User: The target is a transcriptional regulator with an XRE-family HTH domain, from Comamonadaceae.

Target sequence: MARHLPQESLSGNPQIRTLEDLGLTVRSARARGRLRIDDAAAFIGVSADMLSRLENGKPVTTDRLLKVLEGLGLEMLVVPKSQALRFRDAALRDSE

Starting nanobody, with both chains numbered sequentially: QVQLVESGGGLVQAGGSLRLSCAASGRTSSILNMAWFRRAPGKEREFVAAILRSGGETYYTDSVKGRFTISRDHAKNTVSLQMNSLRPEDTAVYYCAALHLDEEGKRITISWGQGTRVTVSA

All structures and binding outcomes here are computed predictions, not measurements.

The first trial is S54H/K106T. Would this variant outcompete the starting nanobody for the target?

Reply: Plausibly not; they are predicted to be evenly matched. In the binder's CDR2, H54 makes a hydrogen bond to the target's E70, as serine does. In CDR3, K106 only grazes the target's R32, D94 and S95, and T106 has no lasting contact, so little seems to be lost. The starting design remains the current lead.

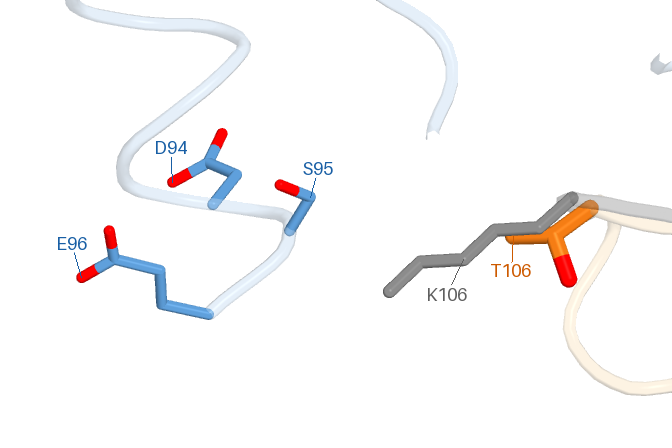
K106T near the target's D94, S95 and E96, with the old side chain gray, the new one orange and target residues blue. Throughout, dashed lines are the polar contacts of just the one model drawn; a bond that most other predictions lack is treated as absent in the text.

User: I need a binder at least as good as the current lead. Does R107Q clear that bar?

Reply: Yes, it is predicted to match it. This CDR3 arginine lies against the target's R32 and G33, while glutamine meets only R32. The binder's Y59 also stops resting against the target's K67. Neither loss appears costly, but the edit is not kept.

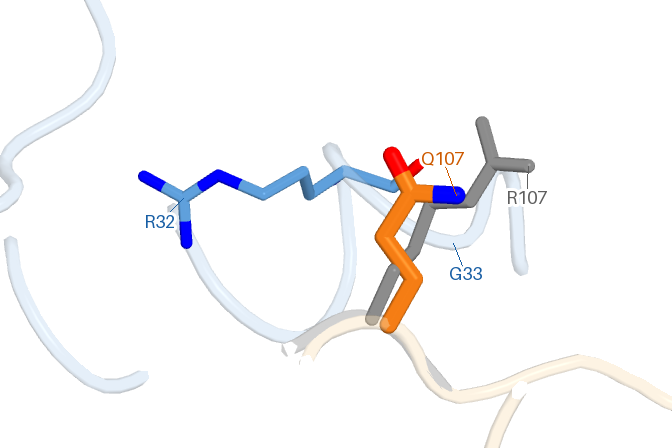
R107Q beside the target's R32 and G33.

User: Rate A35I/Y59P as positive, negative or null for affinity.

Reply: Strongly negative, the predictions say. In the current lead, CDR1's A35 touches the target's F43, while CDR2's Y59 lies against the target's G45 and K67 and hydrogen-bonds to the latter. The variant cannot be placed reliably, so its contacts are unknown. Isoleucine may crowd F43, and proline removes the tyrosine's ring and hydroxyl and may distort the backbone. Either edit could be responsible.

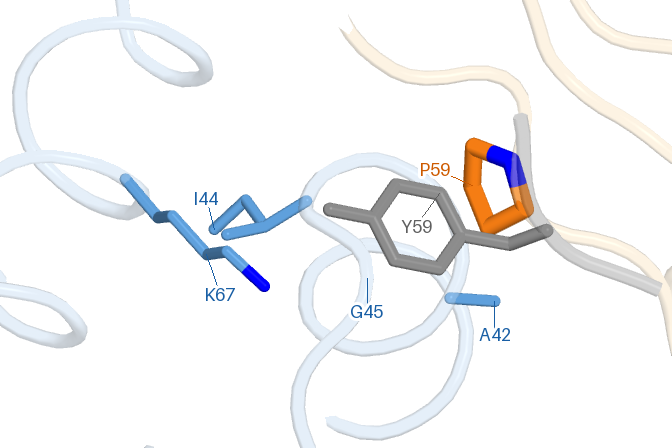
Y59P with the target's A42, I44, G45 and K67.

User: Would A98D/L99W outcompete the current lead?

Reply: No, it is expected to lose by a wide margin. Before these CDR3 edits, A98 grazes the target's F43 and L99 nestles against the target's L35 and F43. Afterwards, no trustworthy binding arrangement emerges. A charge beside this hydrophobic patch, a much larger ring within it, or both could spoil the fit.

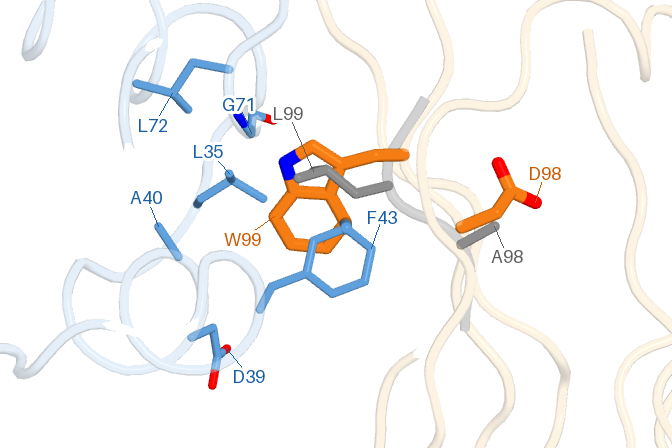
A98D/L99W with the target's L35, D39, F43 and L72.

User: Is N33S at least as good as the current lead?

Reply: Yes, and it is predicted to surpass it. In CDR1, N33 hydrogen-bonds to the backbone of the target's F43. Serine preserves that bond and also settles against F43, suggesting that the shorter side chain allows a closer fit. N33S is carried forward.

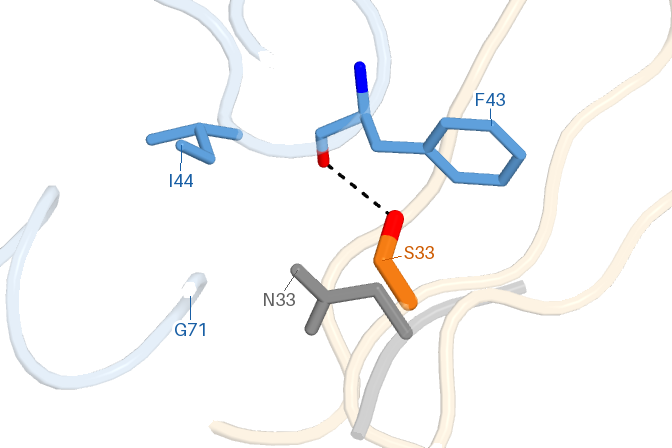
N33S with the target's F43, I44 and G71.

User: Is R107V positive, negative or null for affinity?

Reply: Most likely positive, going by the prediction. Both arginine and valine contact the target's R32 here, so the contacts alone do not explain the gain. Removing a positive charge beside R32 might help, but glutamine does that without benefit on the starting design. Valine's compact, nonpolar shape may therefore matter. R107V joins N33S in the current lead.

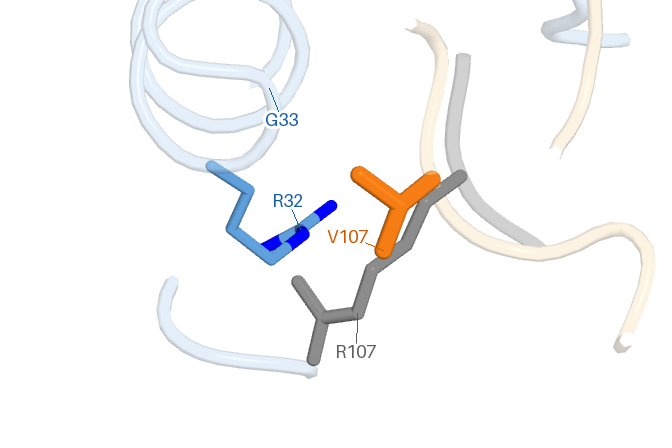
R107V beside the target's R32 and G33.

User: Would K106Y beat the current lead to the target?

Reply: Plausibly not; the two come out level in the predictions. Lysine and tyrosine each hydrogen-bond to the backbone of the target's D94, and the aromatic ring finds no additional partner. The binder keeps K106.

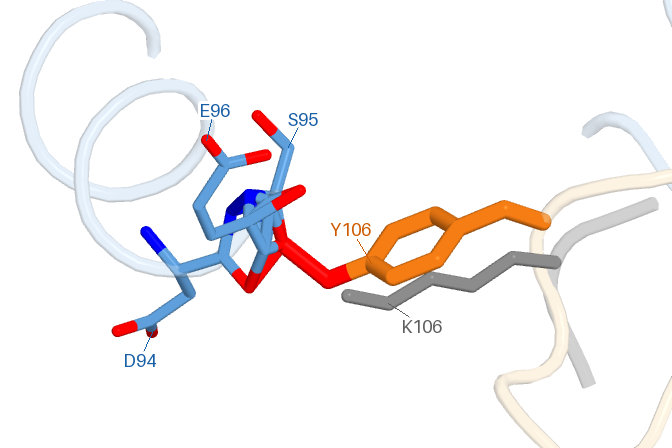
K106Y near the target's D94, S95 and E96.

User: Does L52N/A98V reach the standard of the current lead?

Reply: Yes, it is expected to equal it. In CDR2, L52 brushes the target's F43 and I44, whereas asparagine brushes the target's E70. Binder position 98 only skims F43 with either side chain. The binder's L32 gains a contact with the target's G73, but with no net benefit, neither edit is kept.

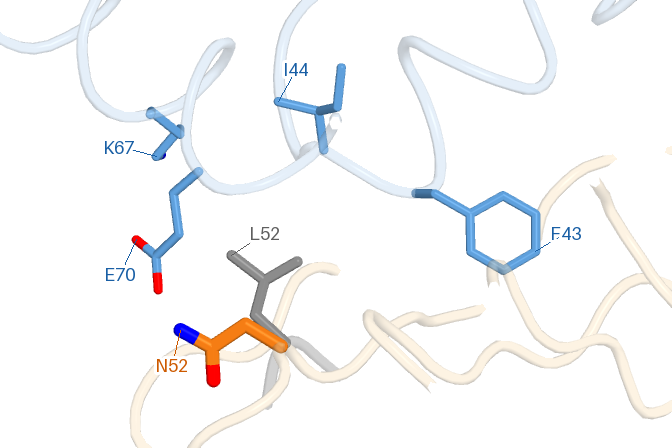
L52N with the target's F43, I44, K67 and E70.

User: How would you rate I110T for affinity?

Reply: Its predicted effect is most likely null. In CDR3, I110 leans on the target's L35 and F43, and threonine reaches both as well. Threonine shares isoleucine's branching near the backbone, which may preserve enough of the fit despite its hydroxyl. The current lead is unchanged.

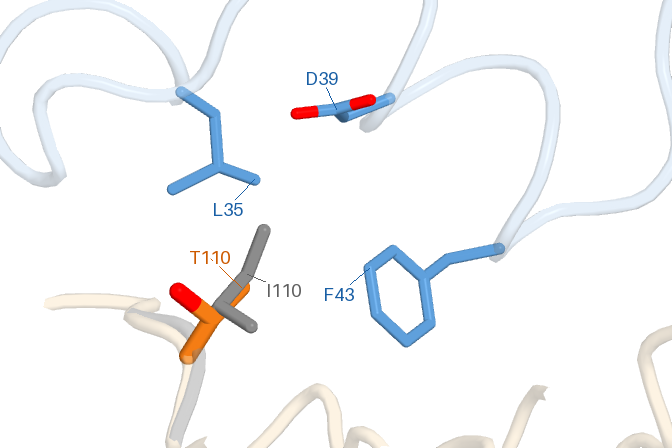
I110T with the target's L35, D39 and F43.

User: Would A35M outcompete the current lead?

Reply: No, it is predicted to lose heavily. The binder's A35 touches the target's F43. Methionine touches both that residue and the target's A42, but the binder's S33 no longer rests against F43. The longer side chain probably disturbs a snug fit around the ring, a reading also consistent with A35I/Y59P. Reaching another target residue need not improve a design.

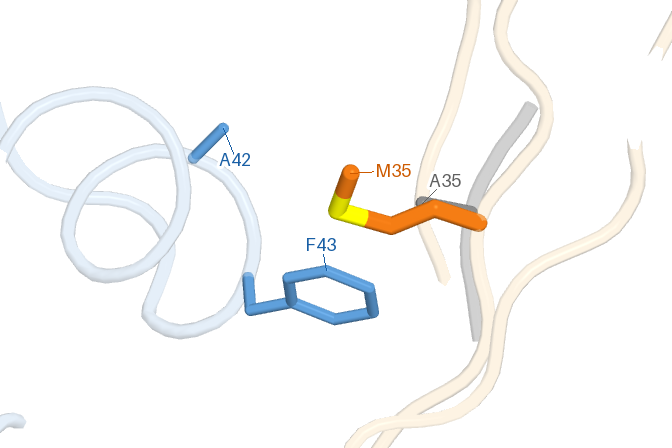
A35M beside the target's A42 and F43.

User: With the current lead as the bar, does I108F clear it?

Reply: No, its predicted binding falls far short. In CDR3, I108 sits against the target's L35 and L72. Phenylalanine keeps L72 and reaches the target's A29, but gives up L35. Both side chains are hydrophobic, so the likely problem is the size and shape of the ring.

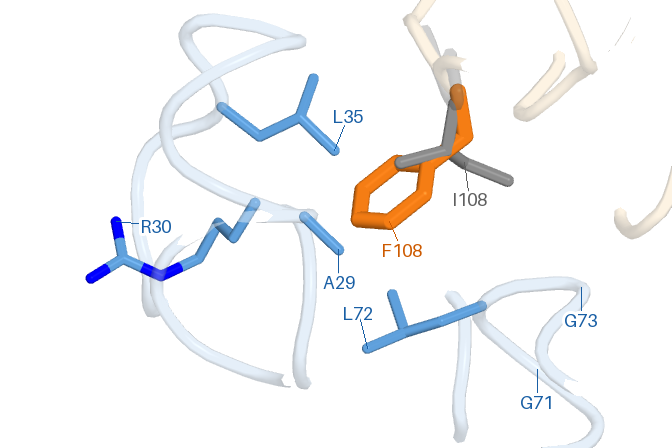
I108F with the target's A29, L35 and L72.

User: Rate S54R/I108P as positive, negative or null for affinity.

Reply: Positive, according to the prediction. The binder's S54 hardly reaches the target's E70 in the current lead, whereas arginine lies against it and forms a salt bridge. The binder's P108 retains isoleucine's contacts with the target's L35 and L72 and adds A29. The binder's L101 also comes to rest on the target's G73. Charge pairing and a compact hydrophobic fit are both plausible contributors, and this trial cannot separate them. Both edits are carried forward.

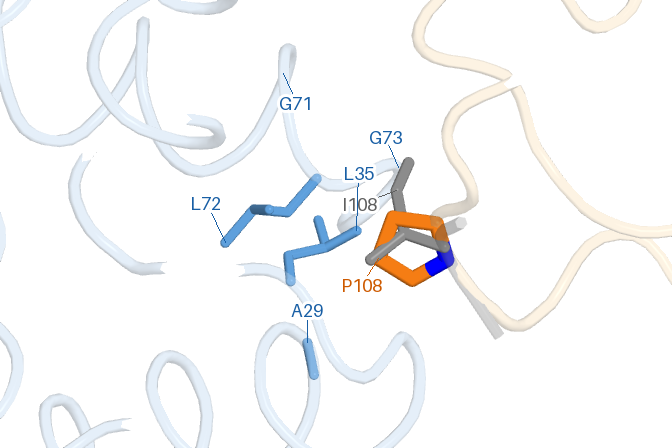
I108P with the target's A29, L35, L72 and G73.

User: Would S33A/L52A win against the current lead?

Reply: Plausibly not; a tie is predicted. The binder's A33 still sits against the target's F43 but lacks serine's hydrogen bond to its backbone. Shortening the binder's L52 removes its contact with the target's I44, while the binder's Y59 gains one with the target's K67. Small size may matter more than the hydrogen bond at position 33, although the paired changes could offset each other. Neither is kept.

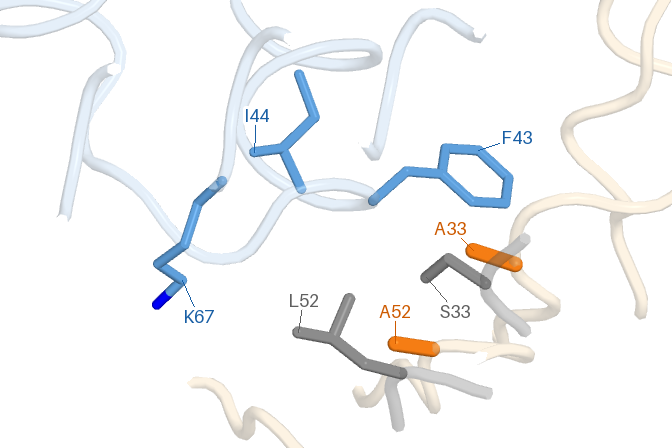
S33A/L52A with the target's F43, I44 and K67.

User: I need nothing weaker than the current lead. Does P108Q qualify?

Reply: Yes, its computed binding is about the same. Like proline, glutamine contacts the target's A29 and L72. It loses the target's L35 but hydrogen-bonds to the backbone of L72, and the binder's L101 leaves the target's G73. The new bond may compensate for those losses, something phenylalanine's side chain cannot offer. P108 stays.

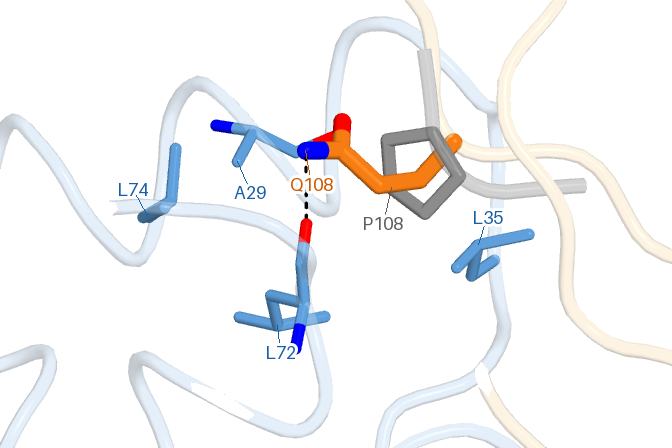
P108Q with the target's A29, L35, L72 and L74.

User: Is S33Y/V107M positive, negative or null for affinity?

Reply: It is predicted to be strongly negative. The binder's Y33 spreads over the target's F43, I44 and G71 but loses serine's hydrogen bond, while M107 meets the target's R32 as valine does. The binder's L32 gains contact with G71, yet its L52, R54 and L101 no longer lie against the target's I44, E70 and G73, respectively. Tyrosine's bulk may be shifting the interface, though a cost from methionine cannot be excluded. Both edits are dropped.

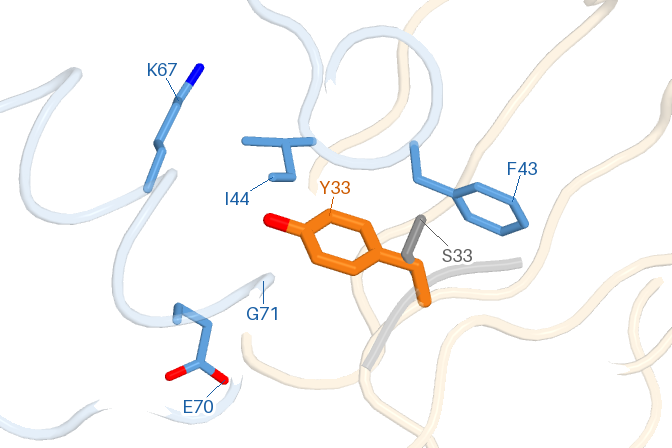
S33Y with the target's F43, I44, E70 and G71.

User: Would K106N outcompete the current lead?

Reply: Plausibly not; they look evenly matched as modelled. The binder's K106 has no stable partner in the current lead, and asparagine only skims the target's R32. The binder's Y59 stops leaning on the target's I44, at no apparent cost. As with threonine and tyrosine, position 106 seems to matter little, and the edit is not kept.

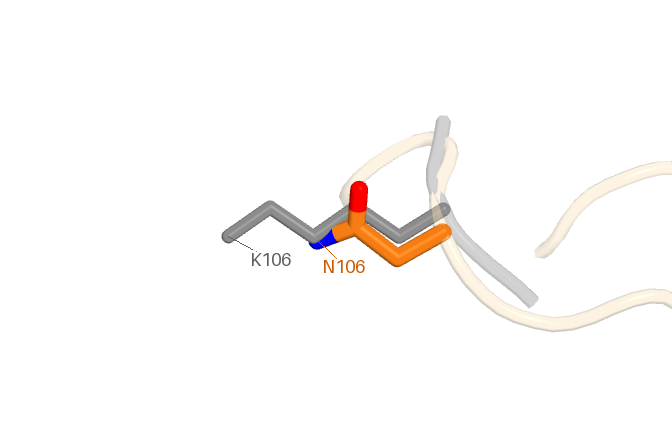
K106N, with no target residue near enough to be drawn.

User: Which design is best overall?

Reply: The one carrying N33S/S54R/R107V/I108P. It is predicted to bind far better than the starting nanobody, and its interface is modelled with confidence.

Its sequence: QVQLVESGGGLVQAGGSLRLSCAASGRTSSILSMAWFRRAPGKEREFVAAILRRGGETYYTDSVKGRFTISRDHAKNTVSLQMNSLRPEDTAVYYCAALHLDEEGKVPTISWGQGTRVTVSA

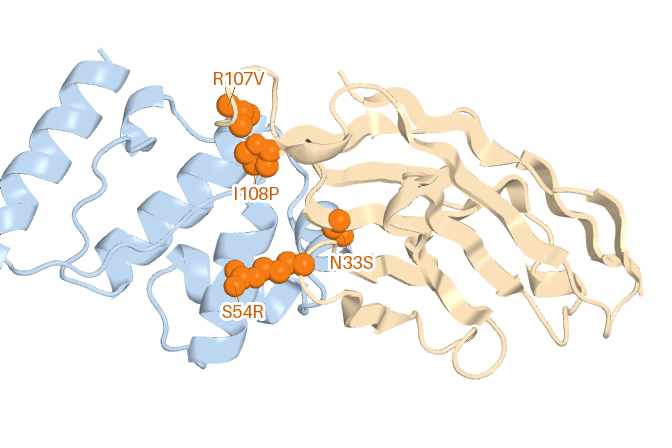
The whole complex, with the target pale blue, the binder pale orange and the N33S/S54R/R107V/I108P side chains as orange spheres.

User: What does this target want from a binder?

Reply: The predictions favor a close fit around the target's F43, supplied by the binder's S33, A35, F37, A97, L99 and I110. Small side chains suit positions 33 and 35, while 110 accepts isoleucine or threonine. Against the target's A29, L35 and L72, binder position 108 does well with compact proline or hydrogen-bonding glutamine. Valine is favored at 107, beside the target's R32.

Around that core, the binder's R54, E57 and R45 form salt bridges with the target's E70, K67 and D39, respectively, and its Y59 hydrogen-bonds to the target's backbone from F43 to G45. No trial isolates their individual value. Binder position 106 tolerates varied side chains, and 52 appears permissive too.

The predictions mainly discourage added bulk in the core. Avoid A35M and I108F, and treat A35I, Y59P, A98D, L99W and S33Y as suspect, bearing in mind that each appears only alongside another edit.